The starting design is an antibody Fv modelled against a largely helical surface of an RNA polymerase sigma-70 region 2 domain-containing protein from a Pseudonocardiales bacterium. All structures and binding effects described here are computed, not measured.

The target sequence is: MDEPHVFGPRPLAGFLSTMCGDGADDLLVAAGRGDMVAFADFYDRTVHAVYGLLRGVLGEAGGADQAAQRVYLTLWRTAPWFDPAGVSACSVLLLAARRELVKPLRAILAK

The starting Fv, numbered sequentially along each chain, is: VH: QVQLVQSGAEVKKPGSSVKVSCKASGGTFDDDGVSWVRQAPGQGLEWMGGIVAIVGIRNYAQKFQGRVTITADESTSTAYMELSSLRSEDTAVYYCARLSLDTNAADFWGQGTLVTVSS VL: DIVMTQSPDSLAVSLGERATINCKSSQSLQEYSGRKDDLAWYQQKPGQPPKLLIYWVSTLASGVPDRFSGSGSGTDFTLTISSLQAEDVAVYYCQQFSNRPLTFGQGTKVEIK

The two are predicted to dock like this:
């Protein structure tokens, strides 16, 4: 992890490549059917990238551990609906992570 | 209590499109899925597709793939189903239903929207 | 696709008697231990939208009278109305969400004999 990403939107493309390897779609489909081993494999392949994203935005005291847990709970709960023909598992994971990053702002503004 | 209120009945010509709206109130719309189900006169229920907007999931029955588009607007708590290239066999009552992500069951249903395709 | 087949297509039952509706799936709904069987039952009265009765095979939805019960596993499922009431005249549908696409049975019409 030594590649410098100091410019523009390139870090997102590299992040997406890192988050999802071969077979992420198949694993999420299987998780939707209740395959806990497939979901654990999906988690193992993706958690370092997801945690890195959450930690990088939220910081050390920003609750990145709890946010990551909620991301994967969301993935597990929504997986039965997942259809790889319409959207990739990587896109689903990224959207779940992004929603966790905006939640603290929404809570502040609601006060 | 969640209430789902759908747009009014429509009469369409073959080859055209219809867009049915479904507005939710009394609950959080963006945490649950929305399912679309139709019922031809005198027939049973047929699932068309659904959306889980919080994660961008859209799922369509193969029969409708390419003709149906399901969307949601979180700011107005409204889901939409658009069916294109209408045929006379698309004459049906179209329902939206809230899909509970905890139970995977449709726990609240709209009143239905009659779409008549005259040929 | 999983085909859901109900039997009978229609059923006439005397008030206070038991009504039994069967639903059979073309494939087992119990493939993995990580999820409950997503088999639901819906009631549809004339001119009304469907109403959820039962989810996860046997769990009653909120506000549903306890004369309704569900049972079954694998490919064979049953809805039972232990003592039929006048307001139970409706069409009943089973529906699975254990595997995509979500599919309904063809419906069973219940009438008072």
């Amino acid at each position: 992890m030594d590649e410098p990403h100091v410019f523009g939107p390139r870090p997102l493309a590299g992040f997406l490549s890192t988050m999802c390897g071969d077979g992420a779609d198949d694993l999420l489909v299987a998780a939707g059917r209740g395959d806990m081993v497939a979901f654990a494999d999906f988690y193992d392949r993706t958690v370092h990238a997801v945690y890195g994203l959450l930690r990088g935005v939220l910081g050390e005291a920003g609750g990145a551990d709890q946010a990551a847990q909620r991301v994967y709970l969301t993935l597990w709960r929504t997986a039965p609906w997942f259809d790889p023909a319409g959207v990739s598992a990587c896109s689903v994971l990224l959207l779940a992570a992004r929603r966790e990053l905006v939640k603290p702002l929404r809570a502040i503004l609601a006060k | 209590q969640v209430q789902l209120v759908q747009s009014g009945a429509e009469v369409k010509k073959p080859g055209s499109s219809v867009k049915v709206s479904c507005k939710a109130s009394g609950g959080t719309f963006d945490d649950d899925g929305v399912s679309w189900v139709r019922q031809a006169p005198g027939q049973g229920l047929e699932w068309m597709g659904g959306i889980v907007a919080i994660v961008g999931i859209r799922n369509y029955a193969q029969k409708f793939q390419g003709r149906v588009t399901i969307t949601a607007d979180e700011s107005t708590s409204t889901a939409y189903m658009e069916l294109s290239s209408l045929r006379s066999e698309d004459t049906a009552v179209y329902y939206c239903a809230r899909l509970s992500l905890d139970t995977n069951a449709a726990d609240f249903w709209g009143q239905g929207t009659l779409v008549t395709v005259s040929s | 696709d999983i085909v859901m087949t109900q039997s009978p297509d229609s059923l006439a039952v005397s008030l206070g008697e038991r009504a039994t509706i069967n639903c059979k799936s073309s494939q087992s709904l119990q493939e993995y231990s990580g999820r409950k069987d997503d088999l639901a039952w819906y009631q549809q009265k004339p001119g009304q939208p469907p109403k959820l009765l039962i989810y996860w095979v046997s769990t009653l939805a909120s506000g549903v009278p306890d004369r309704f019960s569900g049972s079954g596993s694998g490919t064979d499922f049953t809805l039972t109305i232990s003592s039929l009431q006048a307001e139970d005249v409706a069409v009943y549908y089973c529906q699975q969400f254990s595997n995509r696409p979500l599919t309904f049975g063809q419906g069973t019409k219940v009438e008072i004999k």

Heavy-chain Val52, Ile57 and Leu99 and light-chain Phe97 gather around target Trp81. Heavy-chain Asp30 and Glu74 form salt bridges with target Arg99, and heavy-chain Asp102 with target Arg77, while CDR-L1 lies along target Ala31 to Asp35. Each mutant is built on and compared with the best design so far, called the current lead.

The predicted effect of heavy-chain I57V on binding, judged against the starting design, is a large reduction. In CDR-H2, Ile57 rests against target Thr78, Trp81, Phe82 and Val92. Valine is one carbon shorter and may underfill this mostly hydrophobic patch, but the mutant cannot be placed reliably, so its contacts are unknown.

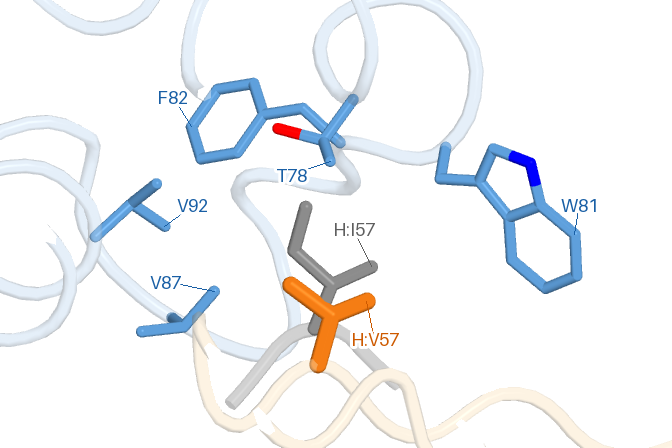
Heavy-chain I57V is shown with the old side chain in gray, the new in orange, and target Thr78, Trp81, Phe82, Val87 and Val92 in blue. Here and below, any dashes link polar atoms that lie close in one sampled model; some don't hold up in repeat predictions, and the text doesn't count them.

Computationally, the mutant carrying heavy-chain I54F+L101F binds comparably to the starting design, which remains the lead. Phe54 in CDR-H2 keeps isoleucine's contact with target Arg99 and adds Thr78. In CDR-H3, Leu101 only grazes target Arg77, Thr78 and Trp81, whereas Phe101 settles against the first two. The added packing brings no evident net benefit.

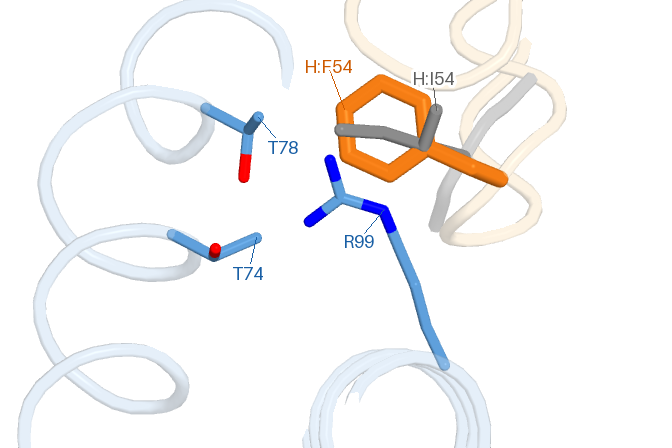
Heavy-chain I54F is shown with target Thr74, Thr78 and Arg99.

The heavy-chain V52I mutant's predicted grip is tighter than before, and it becomes the current lead. This CDR-H2 residue keeps its contact with target Trp81 and now also reaches Thr78, while heavy-chain Asn104 gains a hydrogen bond to target Trp81. The extra carbon plausibly fills spare room beside the indole ring.

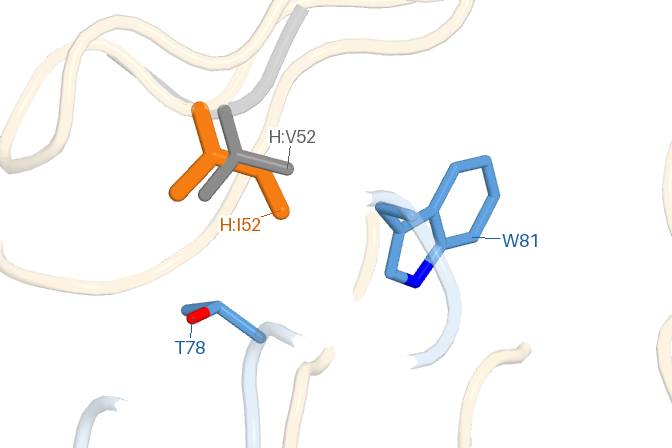
Heavy-chain V52I is shown with target Thr78 and Trp81.

The heavy-chain L101V mutant is dropped, as it is predicted to bind far worse. Valine still brushes target Arg77 and Thr78 but loses leucine's faint contact with Trp81. Further away, light-chain Glu31 loses its salt bridge to target Arg33, and CDR-L1 loses hydrogen bonds to target Gly32 and Gly34. The small local change hardly explains the result, though the distant losses suggest a shift in how the Fv sits.

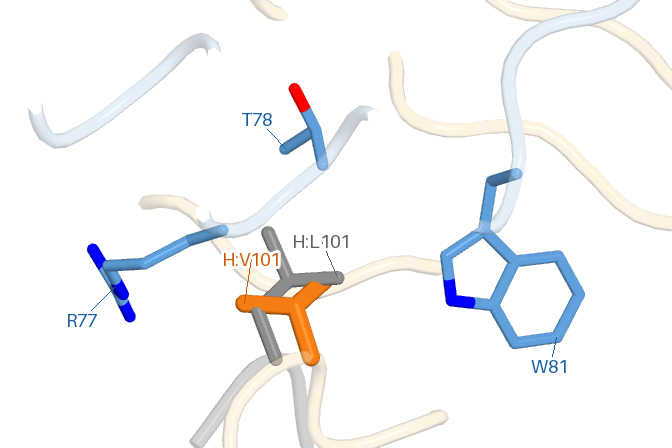
Heavy-chain L101V is shown with target Arg77, Thr78 and Trp81.

The modelled effect of heavy-chain I54S+I57L, relative to the current lead, is a steep fall in binding. The small, polar Ser54 gives up packing against target Arg99 and merely skims Leu95, while Leu57 meets the same residues as isoleucine. Heavy-chain Asn104 and light-chain Phe97 both lose their interactions with target Trp81. Either substitution could have unsettled the fit around that ring.

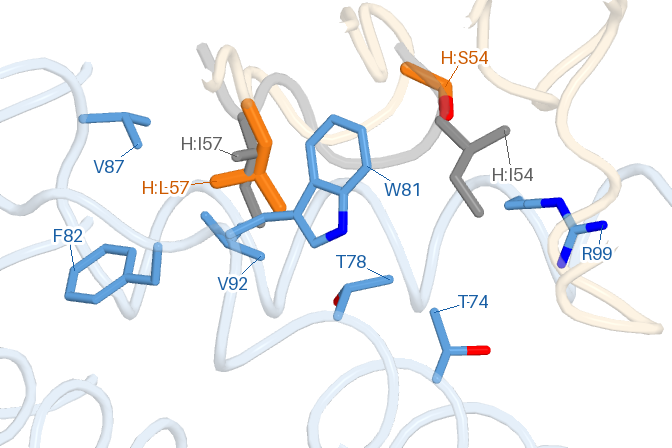
Heavy-chain I54S+I57L is shown with target Thr74, Thr78, Trp81, Phe82, Val87, Val92 and Arg99.

In the computation, heavy-chain L99I + light-chain R35T binds less favorably than the current lead. Heavy-chain Ile99, in CDR-H3, preserves the contact with target Trp81. Light-chain Arg35, in CDR-L1, hydrogen-bonds to the backbone of target Ala31, Gly32 and Trp76 and lies against Pro80, but threonine makes no lasting contact. Losing arginine's reach and hydrogen-bond donors is the likelier cause, although the substitutions are not tested separately.

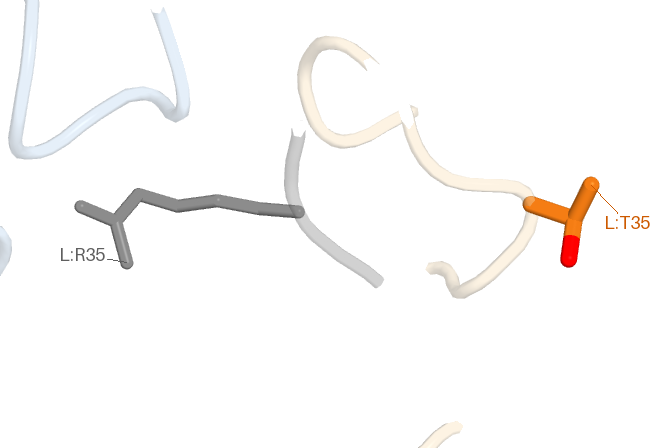
Light-chain R35T is shown with the old binder laid onto the new pose and no target residue near enough to draw.

With heavy-chain L101Y + light-chain Y32F, the predicted grip is much looser than before. Heavy-chain Tyr101 gains packing and a hydrogen bond with target Thr74. In CDR-L1, however, Tyr32 spans target Arg33, Gly34 and Asp35, whereas Phe32, lacking the hydroxyl, retains only Arg33. The light-chain Glu31 salt bridge also disappears. The new contacts apparently do not offset the losses, and neither substitution can be blamed alone.

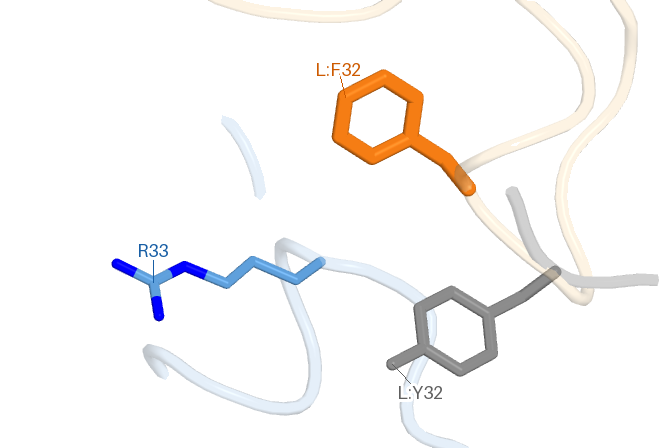
Light-chain Y32F is shown with target Arg33, the old binder laid onto the new pose.

The heavy-chain I57V+R58S mutant is set aside, with far weaker binding expected. Arg58 in CDR-H2 has only a glancing contact with target Asp83, and no trustworthy pose emerges to show the new contacts. The result echoes I57V alone, suggesting that shortening Ile57 is enough to account for it.

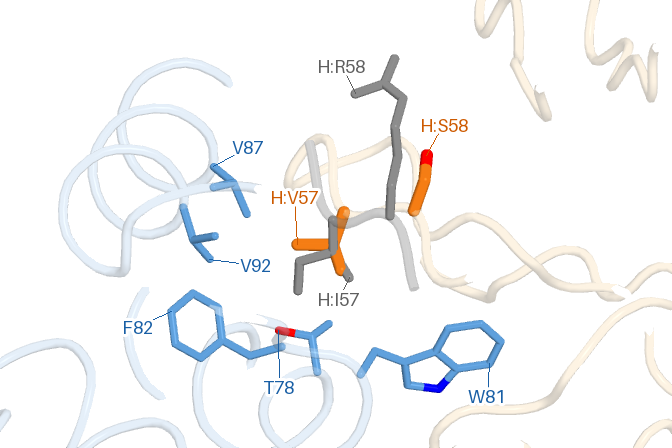
Heavy-chain I57V+R58S is shown with target Thr78, Trp81, Phe82, Val87 and Val92.

Judged against the current lead, the computed effect of light-chain Y32E is a reduction in binding. Tyrosine's packing along target Arg33 to Asp35 dwindles to a slight touch on Gly34, and its CDR-L1 neighbors lose a salt bridge and hydrogen bonds to the target backbone. Heavy-chain Asp31 gains a salt bridge to target Lys103, seemingly too little to compensate. In this background, the ring may help seat the loop.

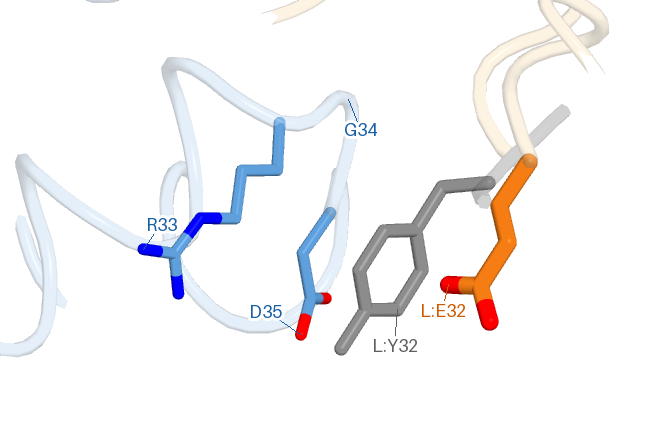
Light-chain Y32E is shown with target Arg33, Gly34 and Asp35.

Computationally, heavy-chain L101A + light-chain F97I binds very unfavorably compared with the current lead. Heavy-chain Ala101 sits against target Arg77, which leucine only grazes. In CDR-L3, Phe97 presses on target Pro80 and Trp81, whereas Ile97 scarcely reaches Trp81. An aromatic face probably suits those rings better than a branched chain, though the alanine may share the cost.

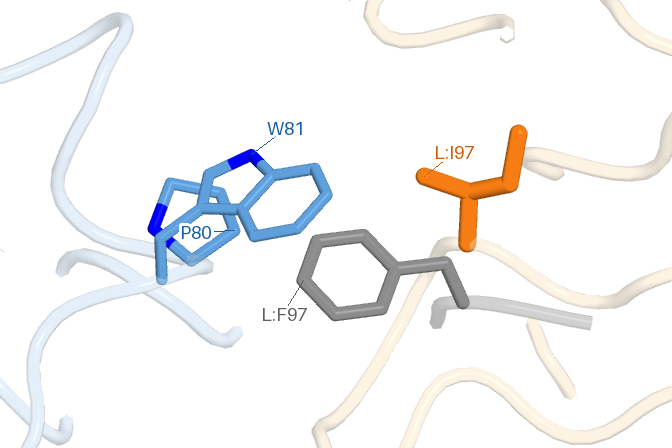
Light-chain F97I is shown with target Pro80 and Trp81.

The heavy-chain I54F + light-chain L102I mutant has a tighter modelled grip than before and becomes the current lead, retaining V52I. Heavy-chain Phe54 lies against target Arg99, as isoleucine does, and heavy-chain Asp30 gains a backbone hydrogen bond to that arginine. In CDR-L3, Ile102 turns leucine's marginal contact with target Trp81 into proper packing, although light-chain Gly34 loses its backbone hydrogen bond to target Gly34. Better enclosure of the tryptophan is a plausible explanation, but neither substitution is tested alone.

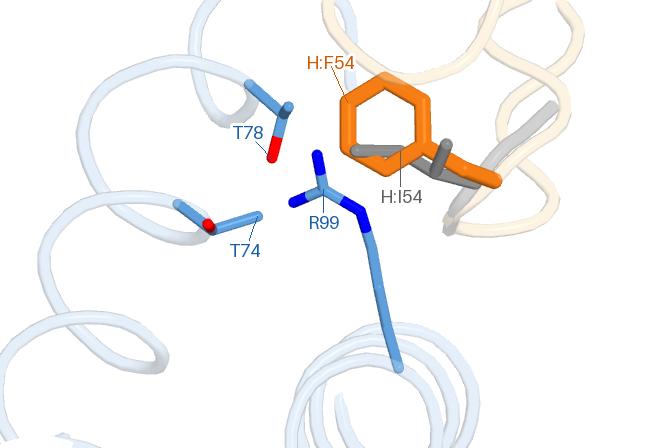
Heavy-chain I54F is shown with target Thr74, Thr78 and Arg99.

The light-chain Y32E+N99D mutant brings no predicted gain or loss and is not carried forward. Glu32 loses tyrosine's contact with target Asp35, but this time stays against Arg33 and Gly34 and forms a backbone hydrogen bond with Arg33. In CDR-L3, Asp99 remains at the fringe of target Arg33, like the asparagine it replaces. Tyrosine is thus replaceable here, perhaps owing to N99D or to the changed lead.

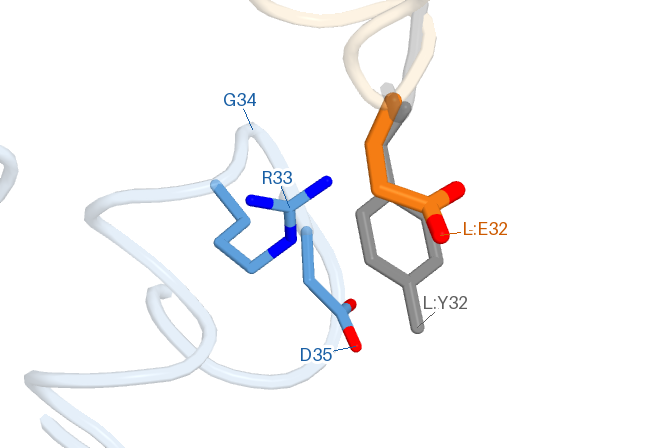
Light-chain Y32E is shown with target Arg33, Gly34 and Asp35.

The expected effect of heavy-chain D31Q+I57M is weaker binding than the current lead's. In that lead, Asp31 of CDR-H1 forms a salt bridge with target Arg99, which neutral glutamine hardly contacts. Met57 keeps all of isoleucine's partners. The lost charge pair, methionine's greater flexibility, or both could be responsible.

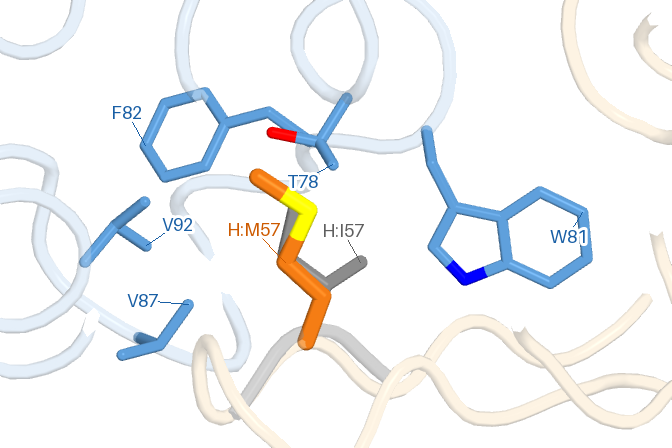
Heavy-chain I57M is shown with target Thr78, Trp81, Phe82, Val87 and Val92.

By computation, the mutant carrying heavy-chain D32E binds about as well as the current lead, which stays unchanged. Neither acid at this CDR-H1 position holds a stable contact with the target, which probably explains the indifference, although heavy-chain Phe54 picks up packing with target Thr74.

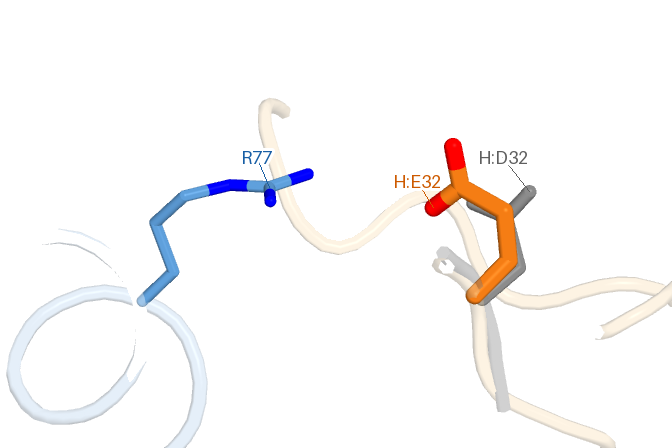
Heavy-chain D32E is shown with target Arg77.

The best design overall carries heavy-chain V52I+I54F + light-chain L102I. It has a confidently modelled interface and is predicted to bind better than the starting design.

Its sequence is: VH: QVQLVQSGAEVKKPGSSVKVSCKASGGTFDDDGVSWVRQAPGQGLEWMGGIIAFVGIRNYAQKFQGRVTITADESTSTAYMELSSLRSEDTAVYYCARLSLDTNAADFWGQGTLVTVSS VL: DIVMTQSPDSLAVSLGERATINCKSSQSLQEYSGRKDDLAWYQQKPGQPPKLLIYWVSTLASGVPDRFSGSGSGTDFTLTISSLQAEDVAVYYCQQFSNRPITFGQGTKVEIK

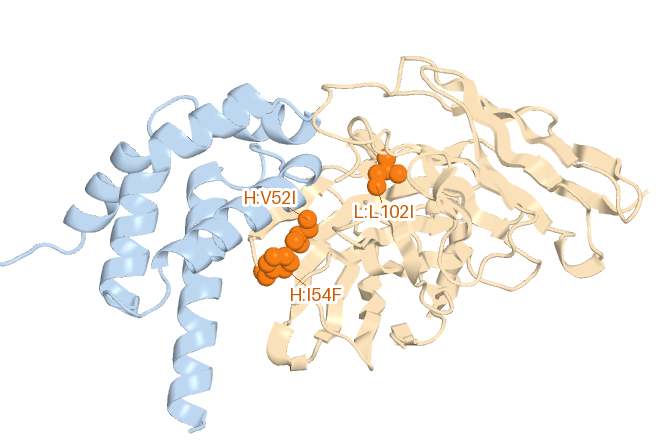
The whole final complex is shown with the target in pale blue, the binder in pale orange, and side chains that differ from the start as orange spheres.

The predictions chiefly favor a closely fitted hydrophobic enclosure of target Trp81, built from heavy-chain Trp47, Ile52, Ile57 and Leu99 and light-chain Phe97 and Ile102, with hydrogen bonds from heavy-chain Asn59 and Asn104. Shape appears to matter alongside hydrophobicity: isoleucine improves on valine at heavy-chain position 52, and every mutant replacing heavy-chain Ile57 fares worse, although only valine is tested alone.

Around this core, the favored design meets target Arg99 with a bulky hydrophobic residue at heavy-chain position 54 and an acid at 31, and target Arg77 with heavy-chain Asp102. Long, basic side chains at light-chain positions 35 and 100 reach the target backbone, the latter also pairing with target Asp83. Tyrosine is the dependable choice at light-chain position 32, though not the only one tolerated. The predictions argue against valine at heavy-chain positions 57 and 101, however peripheral the latter looks. Less certainly, because the evidence comes from paired substitutions, they also disfavor a small polar residue at heavy-chain position 54, neutralizing heavy-chain Asp31, shortening light-chain Arg35 and removing the ring of light-chain Phe97.